The site on this PDZ domain-containing protein posed a problem of mixed chemistry. Its strands and adjoining loops set aliphatic side chains beside charged residues and polar backbone, so a binder had to cover the greasy parts without stripping water from polar groups and leaving them unpaired. The binder was a nanobody, numbered here sequentially along its chain, as is the target.

Target sequence: MFEDDKINDKMSAYGHMAGLPIECLSIAVELHKEQLVDDNGQQVLRVGFKIGGGIDQDPSRAHYPYPDSGIYITQIEPDSPAERAGLRQHDKILRVNGNDFTMVTHEKAVKYIKKYPVLHMLVARKDVSG

Starting nanobody: EVQLVESGGGLVQPGGSLRLSCAASGFTFSDHLMSWVRQAPGKGLEWVATIFTEGGVTDYVDSVKGRFTISRDNAKKSLYLQMNSLRAEDTAVYYCAKFSWSRSEGLRFYRGQGTLVTVSS

Predicted starting complex, target first:
Amino acid sequence: MFEDDKINDKMSAYGHMAGLPIECLSIAVELHKEQLVDDNGQQVLRVGFKIGGGIDQDPSRAHYPYPDSGIYITQIEPDSPAERAGLRQHDKILRVNGNDFTMVTHEKAVKYIKKYPVLHMLVARKDVSG
Amino acid sequence: EVQLVESGGGLVQPGGSLRLSCAASGFTFSDHLMSWVRQAPGKGLEWVATIFTEGGVTDYVDSVKGRFTISRDNAKKSLYLQMNSLRAEDTAVYYCAKFSWSRSEGLRFYRGQGTLVTVSS
Repeated sequence: MFEDDKINDKMSAYGHMAGLPIECLSIAVELHKEQLVDDNGQQVLRVGFKIGGGIDQDPSRAHYPYPDSGIYITQIEPDSPAERAGLRQHDKILRVNGNDFTMVTHEKAVKYIKKYPVLHMLVARKDVSG
Repeated sequence: EVQLVESGGGLVQPGGSLRLSCAASGFTFSDHLMSWVRQAPGKGLEWVATIFTEGGVTDYVDSVKGRFTISRDNAKKSLYLQMNSLRAEDTAVYYCAKFSWSRSEGLRFYRGQGTLVTVSS
């Protein structure tokens, strides 16, 4: 069996591939970051998720076989703003505060996620049917 | 219980306008972001627009930007979609939608019965 069947399943499961219009069912998420004090007494904002992917990343070195070079949530911290907002591991991030996440570098994605105290996100999730 | 009731659909010619309404009940409306989603004949659901709890913050699918405007009236627990410059490809059943999360049930997707918009010459 060729990999193209797996690619079709992944695209169908998310309903989106990098460089294509967002014409799928997407989940809107509003994440209010949590204010913490770090070891140096400085205030920092916690989101509670980690990302992988980006157009600058080598997909053959990825730990998980996502179907494109998009930005994906790789980890959700328990009892975090991300968990409370309803984000889940393997969600594909499509947009953050109006910024495209489907065709960006990893570094740019991190910058946009850090930029705002409230994240207004659009994500795609596998097998969302209601 | 969450209830969402859509209205305002109908038959309109290309270039025309319609305003959809959604009456919400069973939850604290002002605490939740709200979305419009649509389903064209024979196709899956498509996200259209979202209005966040901060009243001026909105987002739209690219194909409707500049033509559709989502708005809300928290006092009336109502969500709206003003649709201008309608095209045949906007033909769909439009649903008012709410996502909710709880630890016990996970993510829940709520929608009403929908309202049919037909754009045809």

All structures and binding effects were a prediction model's estimates, presumably sensible but never measured. Each variant was compared with the baseline, the best design up to that round.

## Round 1: W101->Y/R103->K

The W101->Y/R103->K variant was predicted to keep about the same affinity. In the binder's CDR3, W101 had rested against target E83, R84, G86 and R88, and tyrosine kept all but R88. Binder R103 had formed salt bridges with target D79 and E83, whereas lysine reached only D79. The lost contacts appeared dispensable, at least in this combination, and the starting design remained the baseline.

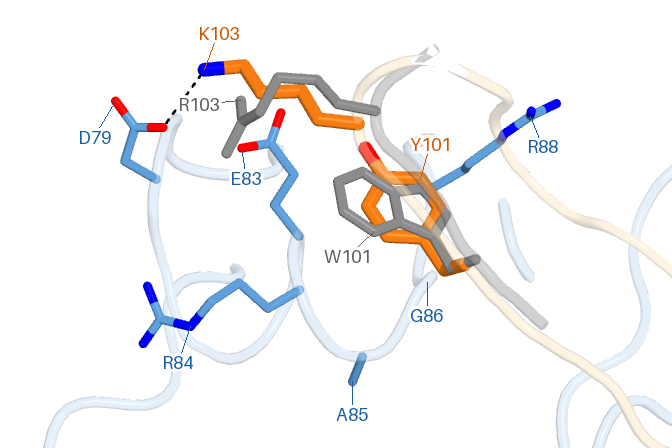
W101->Y/R103->K near target D79, E83, R84, G86 and R88, with old side chains in gray, new ones in orange and target residues in blue. Only one of the repeated predictions is pictured each time, with dashes for its possible hydrogen bonds; the text counts only contacts that most of the models share.

## Round 2: L33->M

Against the baseline, L33->M was predicted to bind far worse. This CDR1 leucine had sat on the target strand at A28, V29 and E30, and with methionine the model could not place the binder reliably. Both residues are hydrophobic, so the likely issue was shape: a branched leucine may have fitted where a longer, more flexible chain could not. Leucine stayed.

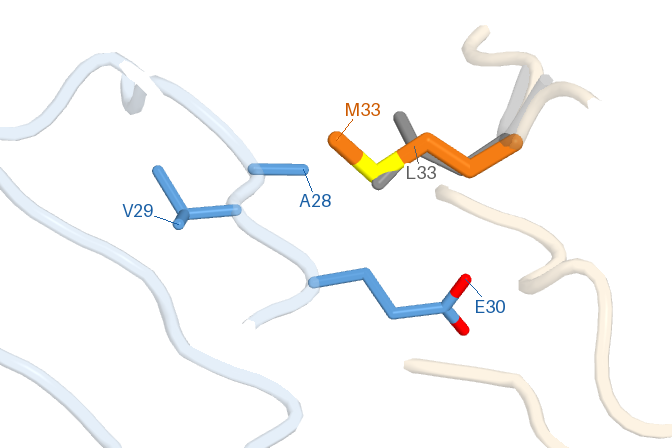
L33->M beside target A28, V29 and E30.

## Round 3: D59->Y

Under D59->Y, the modelled interface became weaker. D59, in CDR2, had lain against target R95 and formed a salt bridge with it. Tyrosine touched target R95, H120 and L122 and hydrogen-bonded to the backbone of N97, G98 and H120, but the charge pair was gone. Elsewhere, binder L45 lost its packing and backbone hydrogen bond with target L25, and binder W47 lost its backbone bond to target C24. The local gains apparently did not repay these losses, and aspartate was retained.

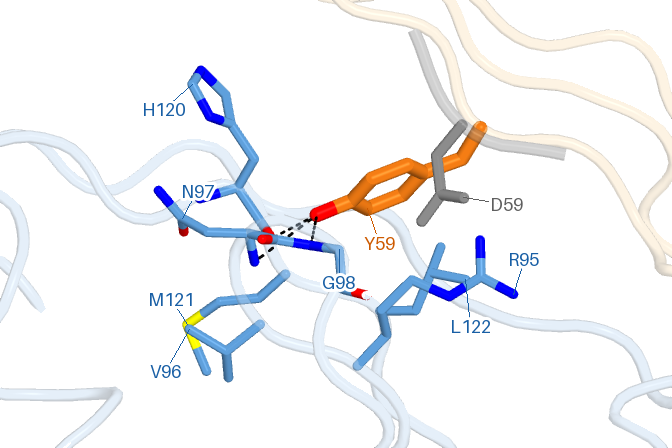
D59->Y among target R95, N97, G98, H120 and L122.

## Round 4: E54->Q/D59->S

Placed in the baseline, E54->Q/D59->S shifted predicted binding sharply for the worse. Binder E54 had only grazed target E30, V118 and H120, while binder D59 had paired with target R95. With both CDR2 acids neutralized, no dependable complex emerged, and the pair was dropped. Loss of the salt bridge was the more obvious suspect, but neither mutation was tested alone.

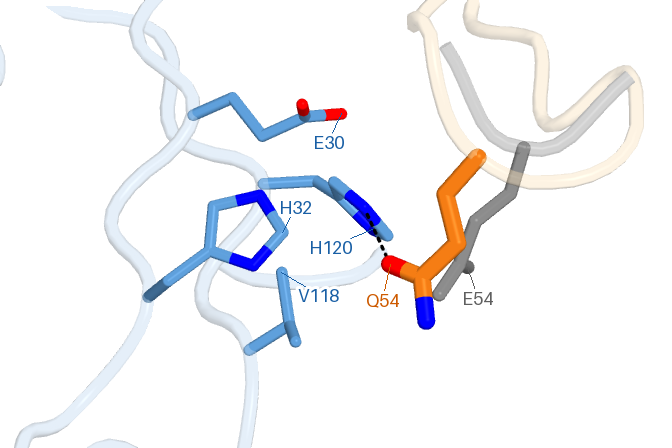
E54->Q with target E30, H32, V118 and H120.

## Round 5: D59->W

Given D59->W, the model expected diminished binding. The indole spread over target R95, N97, H120, M121 and L122, but it could not replace the aspartate's salt bridge to R95, and the binder shifted on the target. As with tyrosine, a broader footprint seemed a poor exchange for a small, complementary charge. The baseline stood.

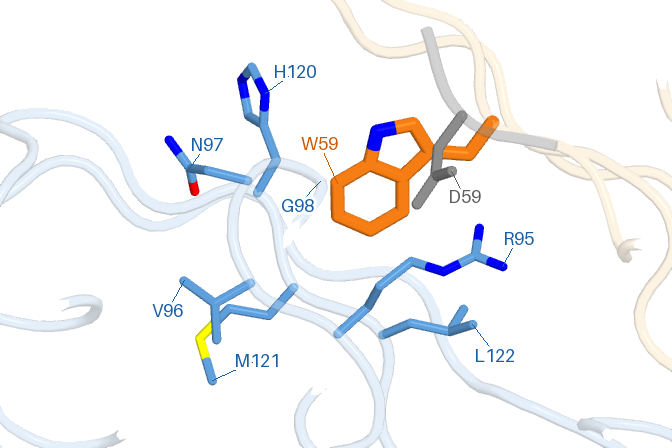
D59->W against target R95, N97, H120, M121 and L122.

## Round 6: F52->H/T53->Y

The F52->H/T53->Y variant lost much of its predicted affinity. In CDR2, F52 had covered target E30 and H120, and binder T53 had both touched and hydrogen-bonded to E30. The variant's placement was too uncertain to read new contacts from. A more polar ring at 52 could have weakened the packing, or a bulky tyrosine at 53 could have disrupted the hydrogen bond. Neither was kept.

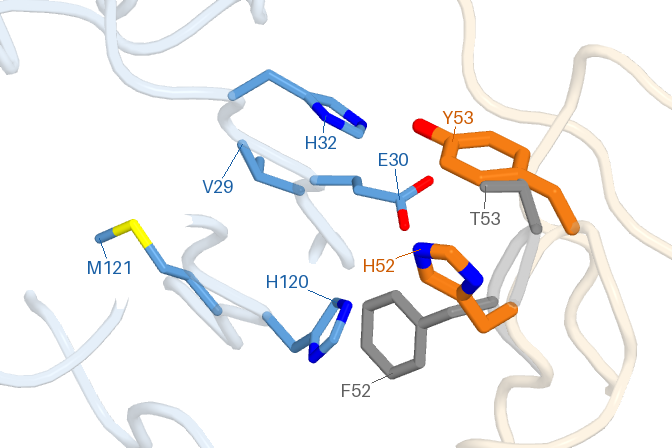
F52->H/T53->Y laid onto the earlier design's pose, near target V29, E30, H32 and H120.

## Round 7: D59->P

Compared with the baseline, D59->P bound far worse in the prediction, and it was set aside. The model found no convincing arrangement for the complex. Proline offered no charge to target R95, and because it lacks an amide hydrogen and restricts the backbone, it may also have distorted the binder locally. Every replacement tried at 59 had removed the carboxylate and fared worse, which pointed to the salt bridge as the common factor.

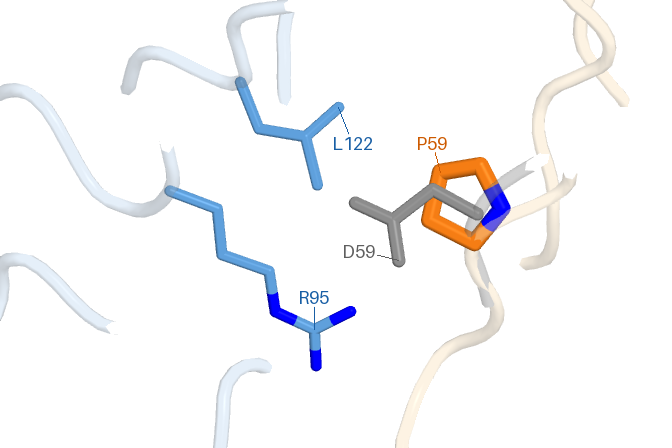
D59->P next to target R95 and L122.

## Round 8: T53->L/E54->D

With T53->L/E54->D, the computed interface became much weaker, and the binder had no well-defined position. Leucine lacked the hydroxyl that binder T53 had offered target E30, while aspartate shortened a side chain already at the limit of its reach to target E30, V118 and H120. This round and round 6 both removed the threonine, which suggested that it mattered, although each carried another mutation. The baseline was unchanged.

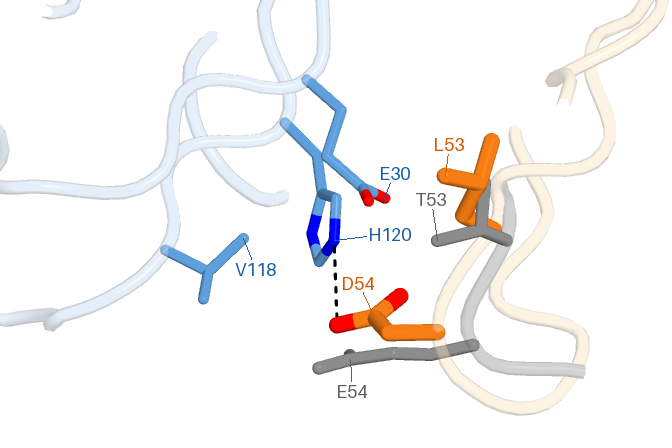
T53->L/E54->D facing target E30, V118 and H120.

## Round 9: R103->K/L107->F

Introduced into the baseline, R103->K/L107->F shifted predicted binding favorably. In CDR3, L107 had only brushed target I27 and R125, whereas phenylalanine settled against I27. Binder K103 again kept the salt bridge to target D79 and gave up the one to E83. Since the lysine had been part of a neutral pair in round 1, better hydrophobic coverage by the ring was the likelier explanation, though it was not isolated. Both mutations were carried forward.

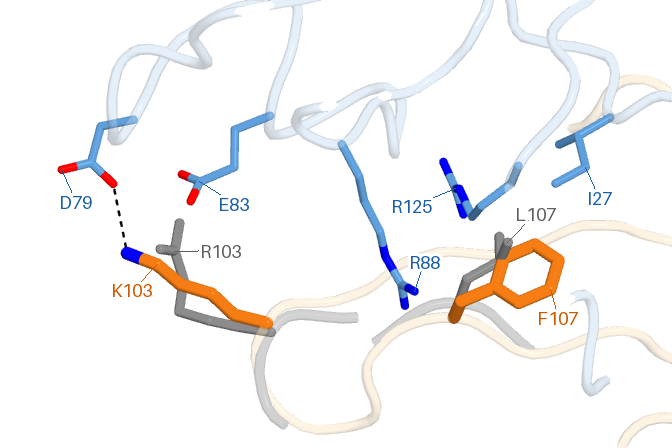
R103->K/L107->F with target I27, D79, E83, R88 and R125.

## Round 10: F107->R

For F107->R, the model expected greatly diminished binding. The phenylalanine had lain on target I27, and the arginine variant gave no trustworthy complex. A charged guanidinium would be a poor partner for isoleucine, and nearby target R125 may have repelled it as well. Phenylalanine remained in the baseline.

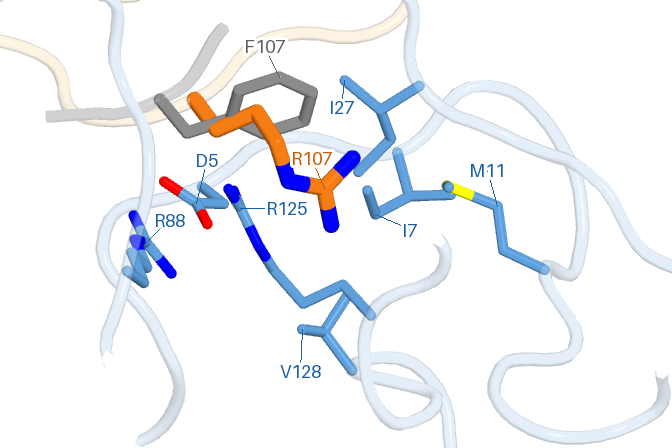
F107->R amid target I27, R88, R125 and V128.

## Round 11: W101->H

The W101->H variant gained predicted affinity. In this baseline, binder W101 had touched target E83, R84 and G86, and histidine retained only G86. The contacts did not explain the gain. A smaller ring might have let CDR3 sit more comfortably, but that was conjecture. H101 joined the baseline.

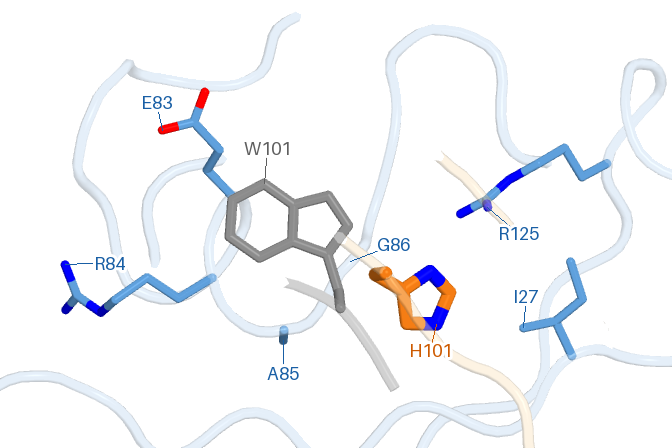
W101->H near target E83, R84, A85 and G86.

## Round 12: F99->Y

Relative to the baseline, F99->Y was computed to bind better. F99, in CDR3, had contacted target I27. Tyrosine preserved that contact, extended it to target S26 and A28, and hydrogen-bonded to the S26 backbone. The residues differ by just a hydroxyl, so the gain plausibly came from satisfying a polar backbone group while the ring still covered the isoleucine. Y99 was carried forward.

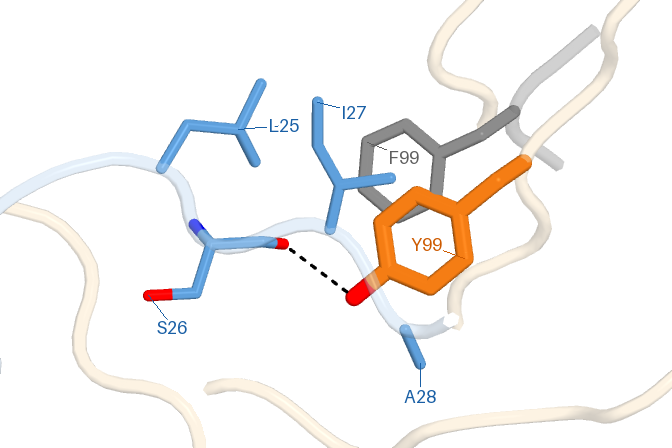
F99->Y along target L25, S26, I27 and A28.

## Round 13: L33->F/F52->A

Under L33->F/F52->A, the predicted interface became far weaker. Binder L33 had covered target A28, V29 and E30, with binder F52 alongside on target E30 and H120. Enlarging one and truncating the other left the model without a reliable binding geometry. Crowding at 33, a gap at 52, or both could have been responsible, and the pair was discarded.

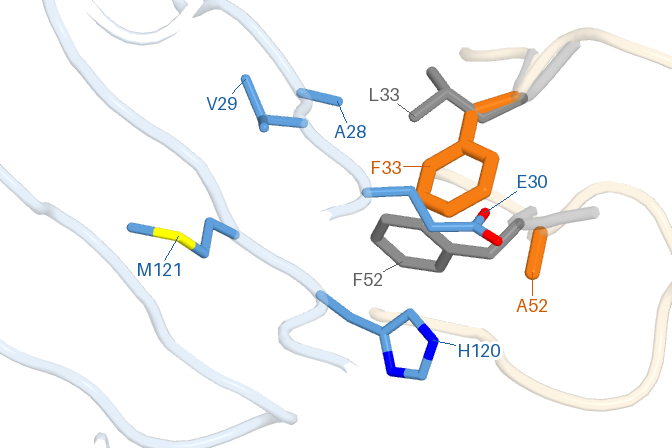
L33->F/F52->A superimposed on the earlier design's pose, with target A28, V29, E30 and H120.

## Round 14: Y99->R

Set into the baseline, Y99->R moved predicted binding strongly in the unfavorable direction. Arginine still touched target I27, but lost the tyrosine's hydrogen bond to the S26 backbone and its packing against S26 and A28. Binder V37 and L45 gained contact with target C24, including a backbone hydrogen bond from L45, while binder L33 and T53 no longer packed against target E30. The flexible, charged chain seemed to have changed how the binder sat along the strand. Tyrosine stayed.

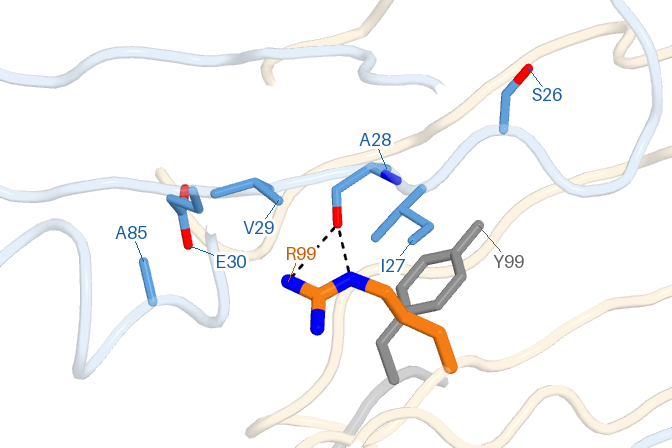
Y99->R beside target S26, I27, A28, V29 and E30.

## Round 15: V57->R/H101->Y

Given V57->R/H101->Y, the model expected much poorer binding and could not settle on a complex. Binder V57, in CDR2, had leaned on target H120, and binder H101 on target G86. Arginine may have brought too much bulk and positive charge to the target's H120 and R95 region. Tyrosine at 101 had been tolerated in round 1, but there it replaced tryptophan in a different background, so it could have contributed here. Neither mutation was adopted.

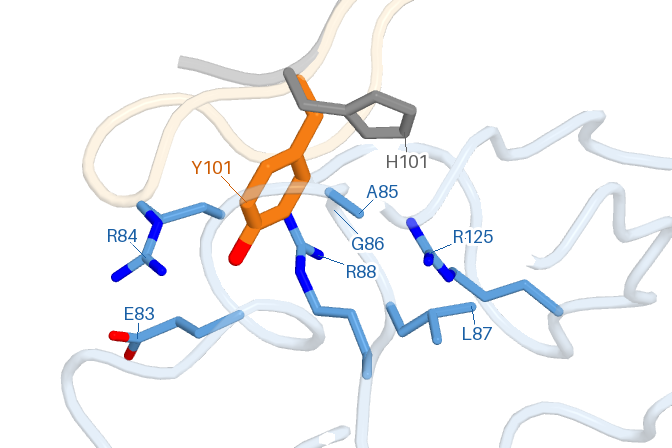
H101->Y laid onto the earlier design's pose, near target E83, R84, G86 and R88.

## The preferred design and its interface

The best of the series was the round 12 design, carrying F99->Y/W101->H/R103->K/L107->F. It was predicted to bind far better than the start, and its interface was modelled with confidence.

Final nanobody: EVQLVESGGGLVQPGGSLRLSCAASGFTFSDHLMSWVRQAPGKGLEWVATIFTEGGVTDYVDSVKGRFTISRDNAKKSLYLQMNSLRAEDTAVYYCAKYSHSKSEGFRFYRGQGTLVTVSS

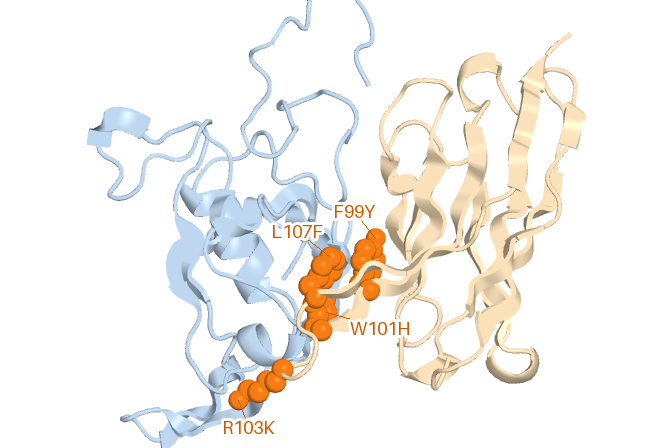
The whole final complex, with the target in pale blue, the binder in pale orange and the side chains that differ from the start as orange spheres.

The predictions favored close, uncharged cover for the target stretch from L25 to E30. That meant a branched leucine at binder 33 over target A28 to E30, supported by binder T50 on A28, and phenylalanine at binder 107 over target L25, I27 and V128, with binder F109 also on L25. At binder 99 they preferred tyrosine, which combined ring packing with a hydrogen bond to the target S26 backbone. At binder 101, beside target G86, histidine outranked tryptophan, while either lysine or arginine seemed acceptable at 103.

For the polar part of the site, they favored leaving CDR2 intact. Binder D59 paired with target R95, joined by framework D62. Binder T53 hydrogen-bonded to target E30, and binder F52, E54 and V57 surrounded target H120, although the evidence for these positions, apart from 59, came only from paired mutations.

They disfavored removing the acid at binder 59, reshaping the leucine at 33, and putting arginine against target I27 from binder 99 or 107. Larger side chains that touched more of the target were no assurance of better predicted binding, and matching charge, shape and hydrogen bonding appeared to matter more.